# Substitutions in a minibinder against a Bacteroidales thioredoxin

The target was thiol reductase thioredoxin from Bacteroidales.

Target sequence: MESSIKFTPESWEHFVTQNDAVLLYLYNTGCDICNTLRPKVKALVEQKFPKIKLVIINATDNLEFAAQIRMLSVPGIILYMEGKEMFRANGLIALSDFELKIRRPYEMMFE

Starting binder sequence: SNEVLDDPLLRFFLHIGKNKKKTRKFIRVLKRRLKKAGPDEVEFREELKMGIEYLEQKLKELEENGGDDDDQ

Structure prediction before any mutation:
């Protein structure tokens, strides 16, 4: 879990352009749904999409960052590929739908 | 937001096609993947072919206009 890393808008933009694929997971302290979903997101990336770099950020400790990326509620996910945001979801996240949306670009990029 | 803008695969190709270096890279990547694609991957092969065609057209446009070779 890399929740202690602090990003500015500039350092985040640099990070996403330096990595072929990045998945951002946003949570808040005391969010029970976030705590239940987090290990499932980690497992999905590790087992099926291992070339995606997973970044887990506590939005409570990073309010300006969360505001700048316009992630208004948690849990939140944002996928970036080749430095560009491809997809986002928040609240009630269906990981099976997320997996289907990631699969094609991932296969084209990495397989 | 409309259907085109909500499609991650389309967003990916539109993004790649703005950059000459990425466009060249992904033409090669997609052609290599197309050669590996099995006969049961009918829809994926069509997606690869469409992506290649789009990027080849974009590369011609970028080469004529002196497009950016760096990330954007």
């Amino acid at each position: 879990m890399e929740s202690s890393i602090k990003f500015t808008p500039e350092s985040w933009e640099h990070f996403v352009t330096q990595n072929d694929a990045v998945l951002l997971y946003l949570y808040n302290t005391g969010c029970d749904i976030c705590n239940t979903l987090r290990p499932k997101v980690k497992a999905l990336v590790e087992q099926k999409f291992p070339k995606i770099k997973l970044v887990i950020i506590n939005a409570t400790d990073n309010l300006e960052f969360a505001a700048q990326i316009r992630m208004l509620s948690v849990p939140g996910i944002i996928l970036y590929m080749e430095g560009k945001e491809m997809f986002r979801a928040n609240g009630l996240i269906a990981l099976s739908d997320f997996e289907l949306k990631i699969r094609r670009p991932y296969e084209m990029m990495f397989e | 937001s409309n259907e085109v803008l909500d499609d991650p695969l389309l967003r990916f190709f539109l993004h790649i096609g703005k950059n000459k270096k990425k466009t060249r890279k992904f033409i090669r990547v997609l052609k290599r993947r197309l050669k590996k694609a099995g006969p049961d991957e009918v829809e994926f092969r069509e997606e690869l072919k469409m992506g290649i065609e789009y990027l080849e057209q974009k590369l011609k446009e970028l080469e004529e206009n002196g497009g950016d070779d760096d990330d954007q």

All structures and binding effects described here were computed, and none was measured.

Trial 1. The Phe44→Leu variant's predicted affinity sank below that of the running best, at this point the starting design. Phe44, in the binder's third helix, had rested against Arg104, Glu107 and Met108 of the target. The variant could not be placed on the target with confidence, so its contacts were unknown. A shorter, branched hydrocarbon may have been a poor match for this partly charged surface. Phe44 was retained.

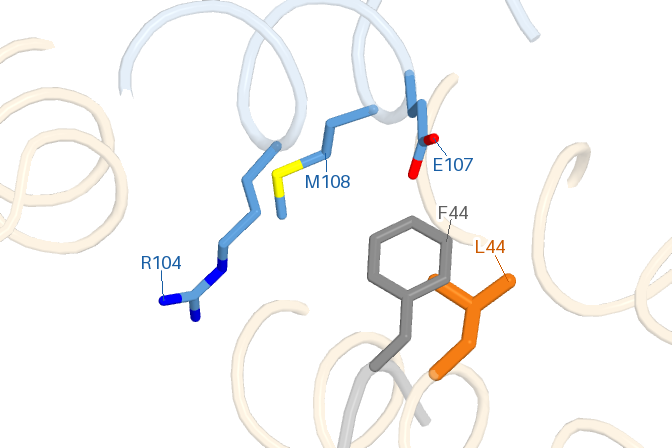
Phe44→Leu near target Arg104, Glu107 and Met108, with the old side chain in gray, the new one in orange and the target residues in blue. In every panel, a dashed line is a polar contact in that particular model; the description keeps to bonds found in a majority of the models.

Trial 2. The computed affinity conferred by Phe26→Tyr exceeded that of the running best. In the binder's second helix, Phe26 had lain against target Glu82 and Met109. Tyrosine preserved that packing and added a hydrogen bond to Glu82. Its hydroxyl probably suited a site where a carboxylate adjoined a nonpolar side chain. Elsewhere, binder Asp7 formed a salt bridge with target Arg104 and binder Phe12 reached target Pro105, while binder Phe44 drew away from Arg104. Tyr26 was carried forward.

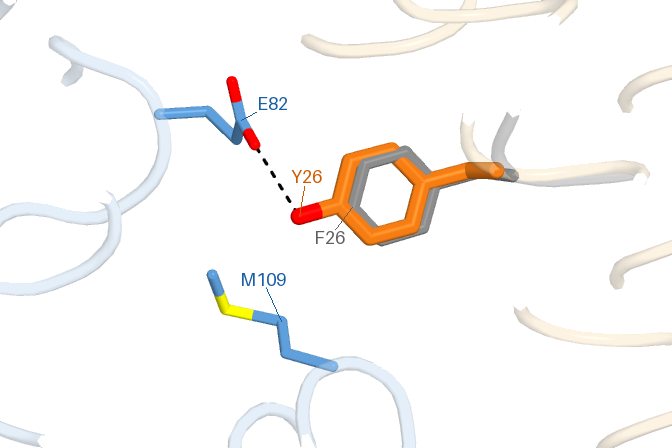
Phe26→Tyr beside target Glu82 and Met109.

Trial 3. When introduced into this binder, Glu47→Asp improved predicted binding. Glu47, in the third helix, had formed a salt bridge with target Arg104 and touched target Met108. Aspartate, shorter by a methylene group, kept the salt bridge but did not touch Met108 in this model. Binder Phe12 gained contact with Met108, and binder Leu9 lost contact with target Pro105. The shorter side chain may have made the same ion pair while giving up less conformational freedom. Asp47 joined Tyr26 in the running best.

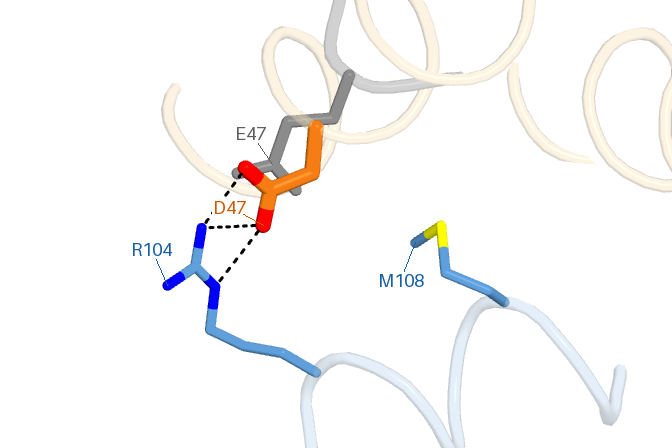
Glu47→Asp with target Arg104 and Met108.

Trial 4. The Phe13→Leu variant's modelled affinity fell below that of the running best. Phe13, in the binder's first helix, had packed against target Met108, and leucine did so too. However, binder Phe12 and Phe44 both lost their hold on that methionine. The larger ring had probably helped to organize the nonpolar cluster around Met108, a role that leucine could not fill merely by touching the same partner. Phe13 stayed.

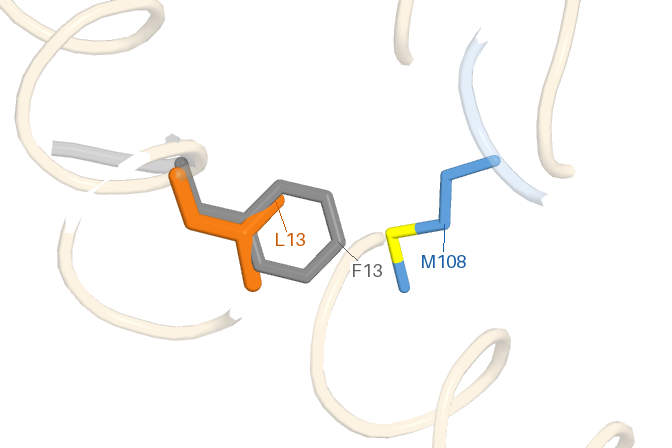
Phe13→Leu next to target Met108.

Trial 5. The affinity expected from Lys25→Leu trailed that of the running best. Lys25, in the second helix, had made a salt bridge with target Glu82, whereas the uncharged leucine found no lasting partner on the target. Binder Lys22 also lost its hydrogen bond to the Glu82 backbone, and binder Tyr26 ceased to pack against that residue. Removing the charge appeared to loosen the whole group around the glutamate. Lys25 was kept.

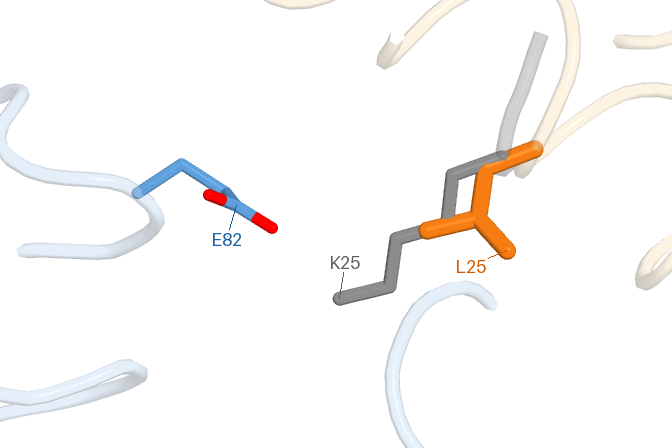
Phe-adjacent position 25 of the binder, showing Lys25→Leu and target Glu82.

Trial 6. In this binder, Phe12→Met was predicted to impair binding severely. From the first helix, Phe12 had covered a broad nonpolar patch formed by target Met81, Met86, Pro105, Met108 and Met109. The calculation gave no reliable bound arrangement for the variant, leaving the explanation uncertain. Methionine is also hydrophobic, but its slender, flexible chain presumably could not replace a flat, rigid ring, which pairs well with the polarizable sulfur atoms of surrounding methionines. The substitution was discarded.

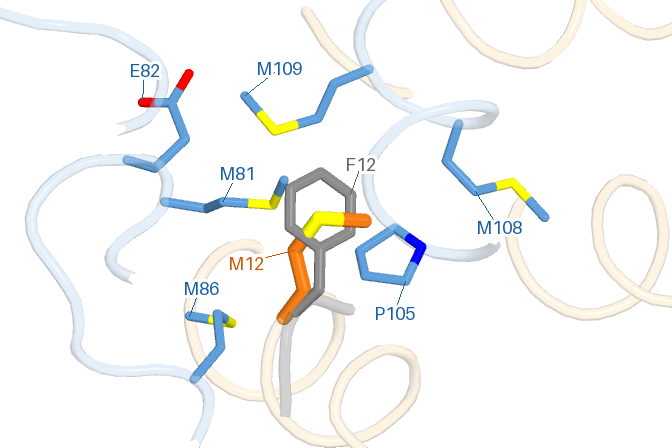
Phe12→Met among target Met81, Glu82, Met86, Pro105, Met108 and Met109.

Trial 7. The Arg11→Tyr variant's predicted affinity dropped far below that of the running best. Arg11, in the first helix, had hydrogen-bonded to the backbone of target Glu85 and Met86 and leaned on Met86, although it lay near the like charge of target Lys84. How the tyrosine variant would sit on the target remained unresolved. A bulky, rigid ring may have been hard to accommodate against this strand, where a flexible chain could adapt. Arg11 remained.

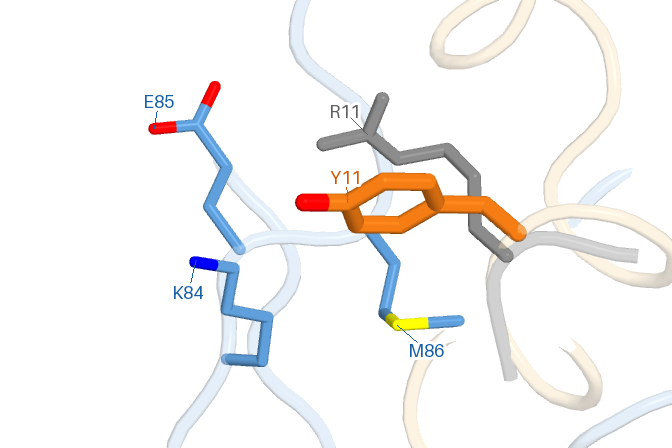
Arg11→Tyr alongside target Lys84, Glu85 and Met86.

Trial 8. The modelled affinity conferred by Phe44→Lys surpassed that of the running best. Phe44 had by then been packing against target Glu107 and Met108. Lysine gave up Met108, stayed against Glu107 and formed a hydrogen bond to the backbone of Glu111, the target's last residue. Binder Leu9 also regained target Pro105. A long side chain ending in a positive charge probably suited this acidic end of the target better than phenylalanine or the leucine of trial 1, although no salt bridge appeared. Lys44 was carried forward with Tyr26 and Asp47.

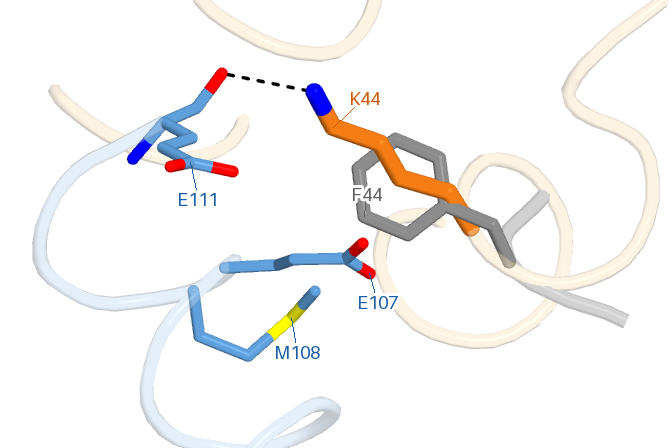
Phe44→Lys with target Glu107, Met108 and Glu111.

Trial 9. Introducing Arg11→Met had little effect on predicted binding. Methionine lacked arginine's hydrogen bonds to the backbone of target Glu85 and Met86, and it only grazed those residues and Lys84. It also removed the positive charge near Lys84, so relief of repulsion may have offset the lost bonds. The result suggested that the tyrosine of trial 7 had suffered more from its shape than from the absence of those bonds. The running best kept Arg11.

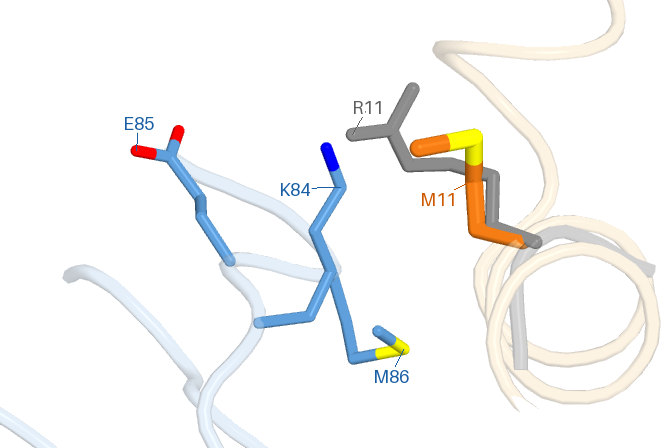
Arg11→Met near target Lys84, Glu85 and Met86.

Trial 10. The Leu30→Val variant's computed affinity sank well below that of the running best. Both residues, at this position in the second helix, touched target Met108. With valine, however, binder Leu9 parted from target Pro105, and binder Lys44 lost its packing on target Glu107 and its hydrogen bond to the Glu111 backbone. Valine is shorter, branches at the β-carbon and is less favorable in helices, so it may have disturbed how the binder's helices presented their side chains. Leu30 was retained.

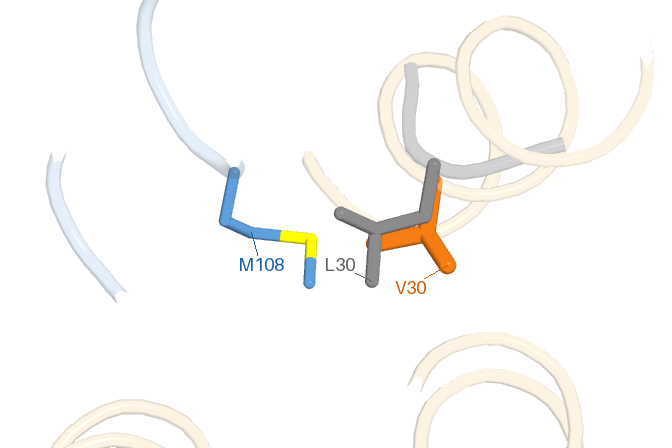
Leu30→Val beside target Met108.

Trial 11. The predicted affinity conferred by Asn65→Ala roughly equalled that of the running best. Position 65 lay in the third helix, near the binder's C-terminus, and neither residue made a persistent contact with the target. Alanine generally favors helices, but any such benefit went unnoticed this far from the interface. Asn65 was left in place.

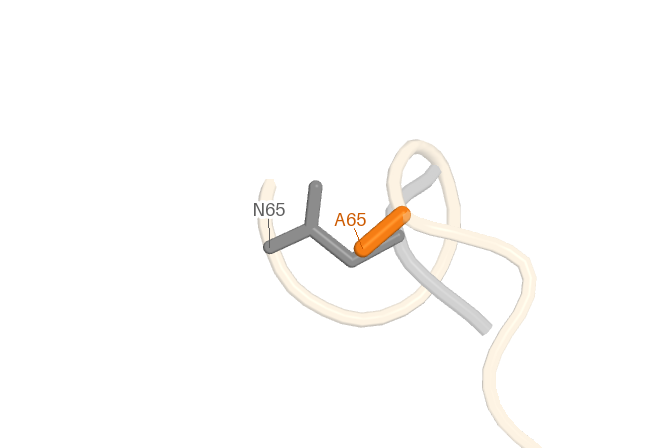
Asn65→Ala, with no target residue near enough to be drawn.

Trial 12. When placed in this binder, Leu9→Tyr greatly weakened modelled binding. Leu9, in the first helix, had nestled against target Arg104, Pro105 and Met108, and tyrosine met the same residues. Around it, binder Phe12 lost contact with Met108, as did Asp47, which touched it in the running best. Binder Lys44 left target Glu107, while binder His15 gained contact with target Met86. The larger ring probably wedged against the target helix and displaced its neighbors. Leu9 stayed.

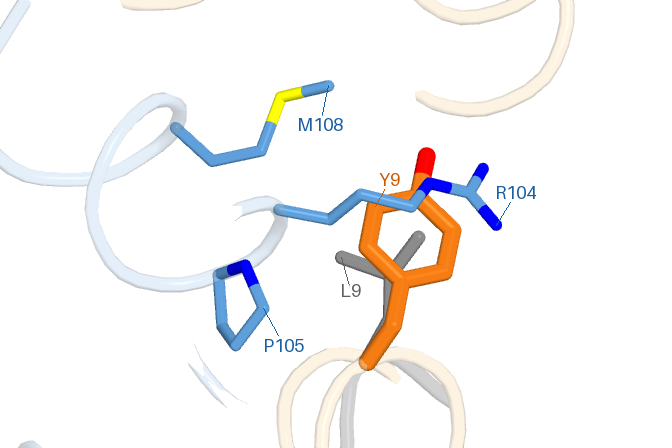
Leu9→Tyr against target Arg104, Pro105 and Met108.

Trial 13. The Arg33→Pro variant's expected affinity fell far short of the running best. From the second helix, Arg33 had hydrogen-bonded to the backbone of target Met108 and Met109 and lain against Phe110 and Glu111, in effect capping the end of the target helix. Proline only brushed Glu111. Binder Lys44 lost its contacts with target Glu107 and Glu111, and binder Asp47 lost Met108. Proline offers no hydrogen-bond donor and tends to distort helices, so both the missing cap and a disturbed fold may have contributed. Arg33 was kept.

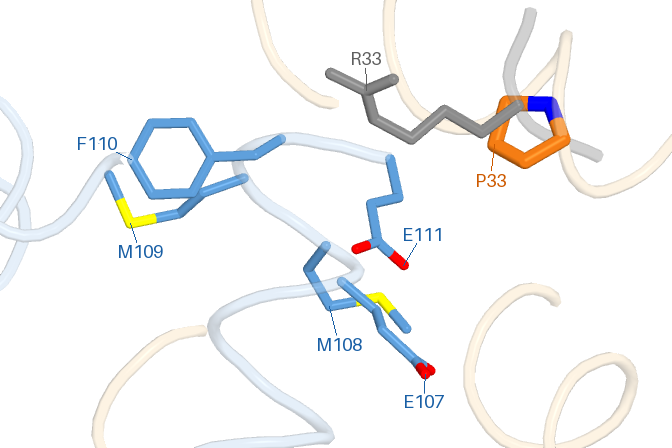
Arg33→Pro with target Glu107, Met108, Met109, Phe110 and Glu111.

Trial 14. The affinity computed for Lys44→Glu trailed that of the running best by a wide margin. Glutamate abandoned lysine's contacts with target Glu107 and the Glu111 backbone and instead formed a salt bridge with target Arg104. Binder Leu9 and Phe12 both lost Met108, while binder His15 gained target Met86 and binder Arg11 moved away from target Lys84. The negative charge was probably unwelcome near the target's acidic terminus, and the new ion pair apparently did not repay the lost packing. Lys44 remained.

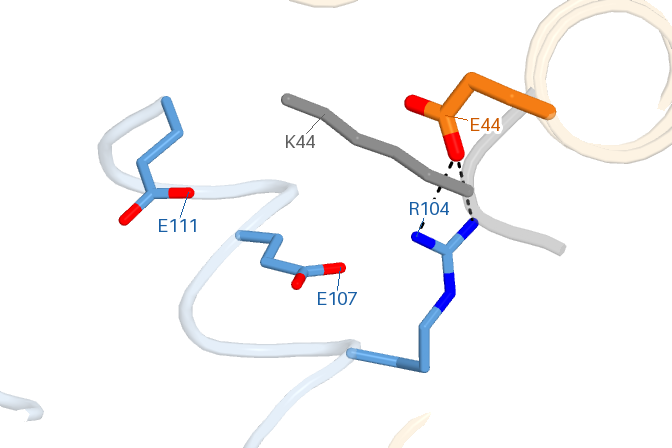
Lys44→Glu among target Arg104, Glu107 and Glu111.

Trial 15. In this binder, Arg11→Lys left predicted binding essentially unchanged. Lysine kept the hydrogen bond to the backbone of target Glu85 and the packing on Met86. It lacked the bond to the Met86 backbone, but its charge no longer lay close to target Lys84. Together with the methionine and tyrosine variants, this suggested that a flexible side chain mattered more here than charge. Arg11 was not replaced.

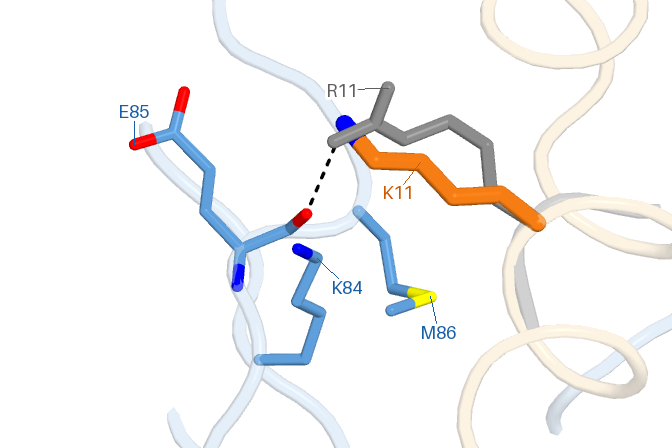
Arg11→Lys alongside target Lys84, Glu85 and Met86.

Trial 16. The Lys22→Arg variant's modelled affinity stayed about level with the running best. Lys22, in the second helix, had packed against target Glu82, formed a salt bridge with it and hydrogen-bonded to its backbone. Arginine retained only the packing. The contacts did not explain why this cost so little, although the positive charge was conserved. Lys22 was retained.

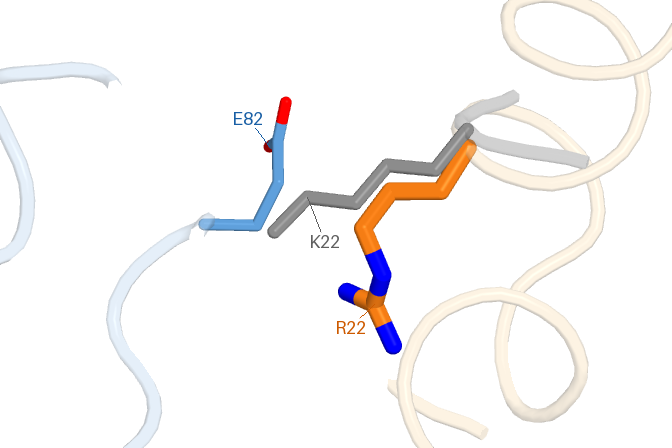
Lys22→Arg next to target Glu82.

The best design overall was that of trial 8, carrying Phe26→Tyr/Phe44→Lys/Glu47→Asp. Its predicted binding was far better than that of the starting design, and its interface was modelled with confidence.

Final binder sequence: SNEVLDDPLLRFFLHIGKNKKKTRKYIRVLKRRLKKAGPDEVEKREDLKMGIEYLEQKLKELEENGGDDDDQ

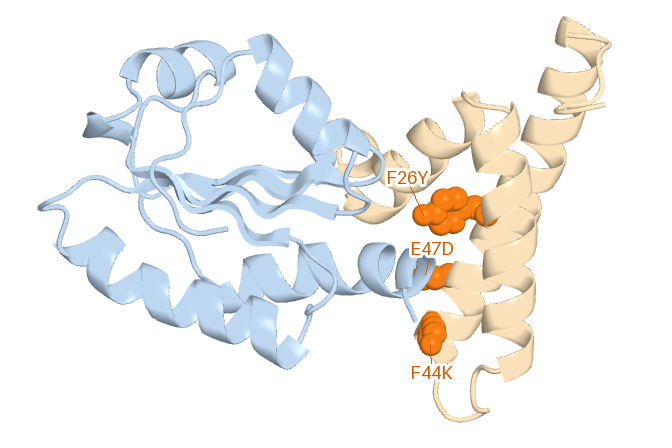
The final complex, with the target in pale blue, the binder in pale orange and the side chains that differ from the start as orange spheres.

The predictions favored a binder with a closely fitted nonpolar center around target Met108 and the neighboring methionines. They preferred phenylalanine at binder positions 12 and 13 and leucine at 9 and 30. Around that center, they favored Tyr26 and Lys25 for target Glu82, the short acid Asp47 for target Arg104, and Arg33 and Lys44 for the backbone and acidic residues at the target's C-terminus. Binder position 11 accepted arginine, lysine or methionine, position 22 either basic residue, and the remote position 65 asparagine or alanine.

The predictions disfavored smaller or more flexible replacements at binder positions 12, 13 and 30, tyrosine at 9 or 11, loss of the charge at 25, proline at 33, and leucine or especially glutamate at 44. Keeping a contact or adding a salt bridge did not ensure better predicted binding when the surrounding packing was lost.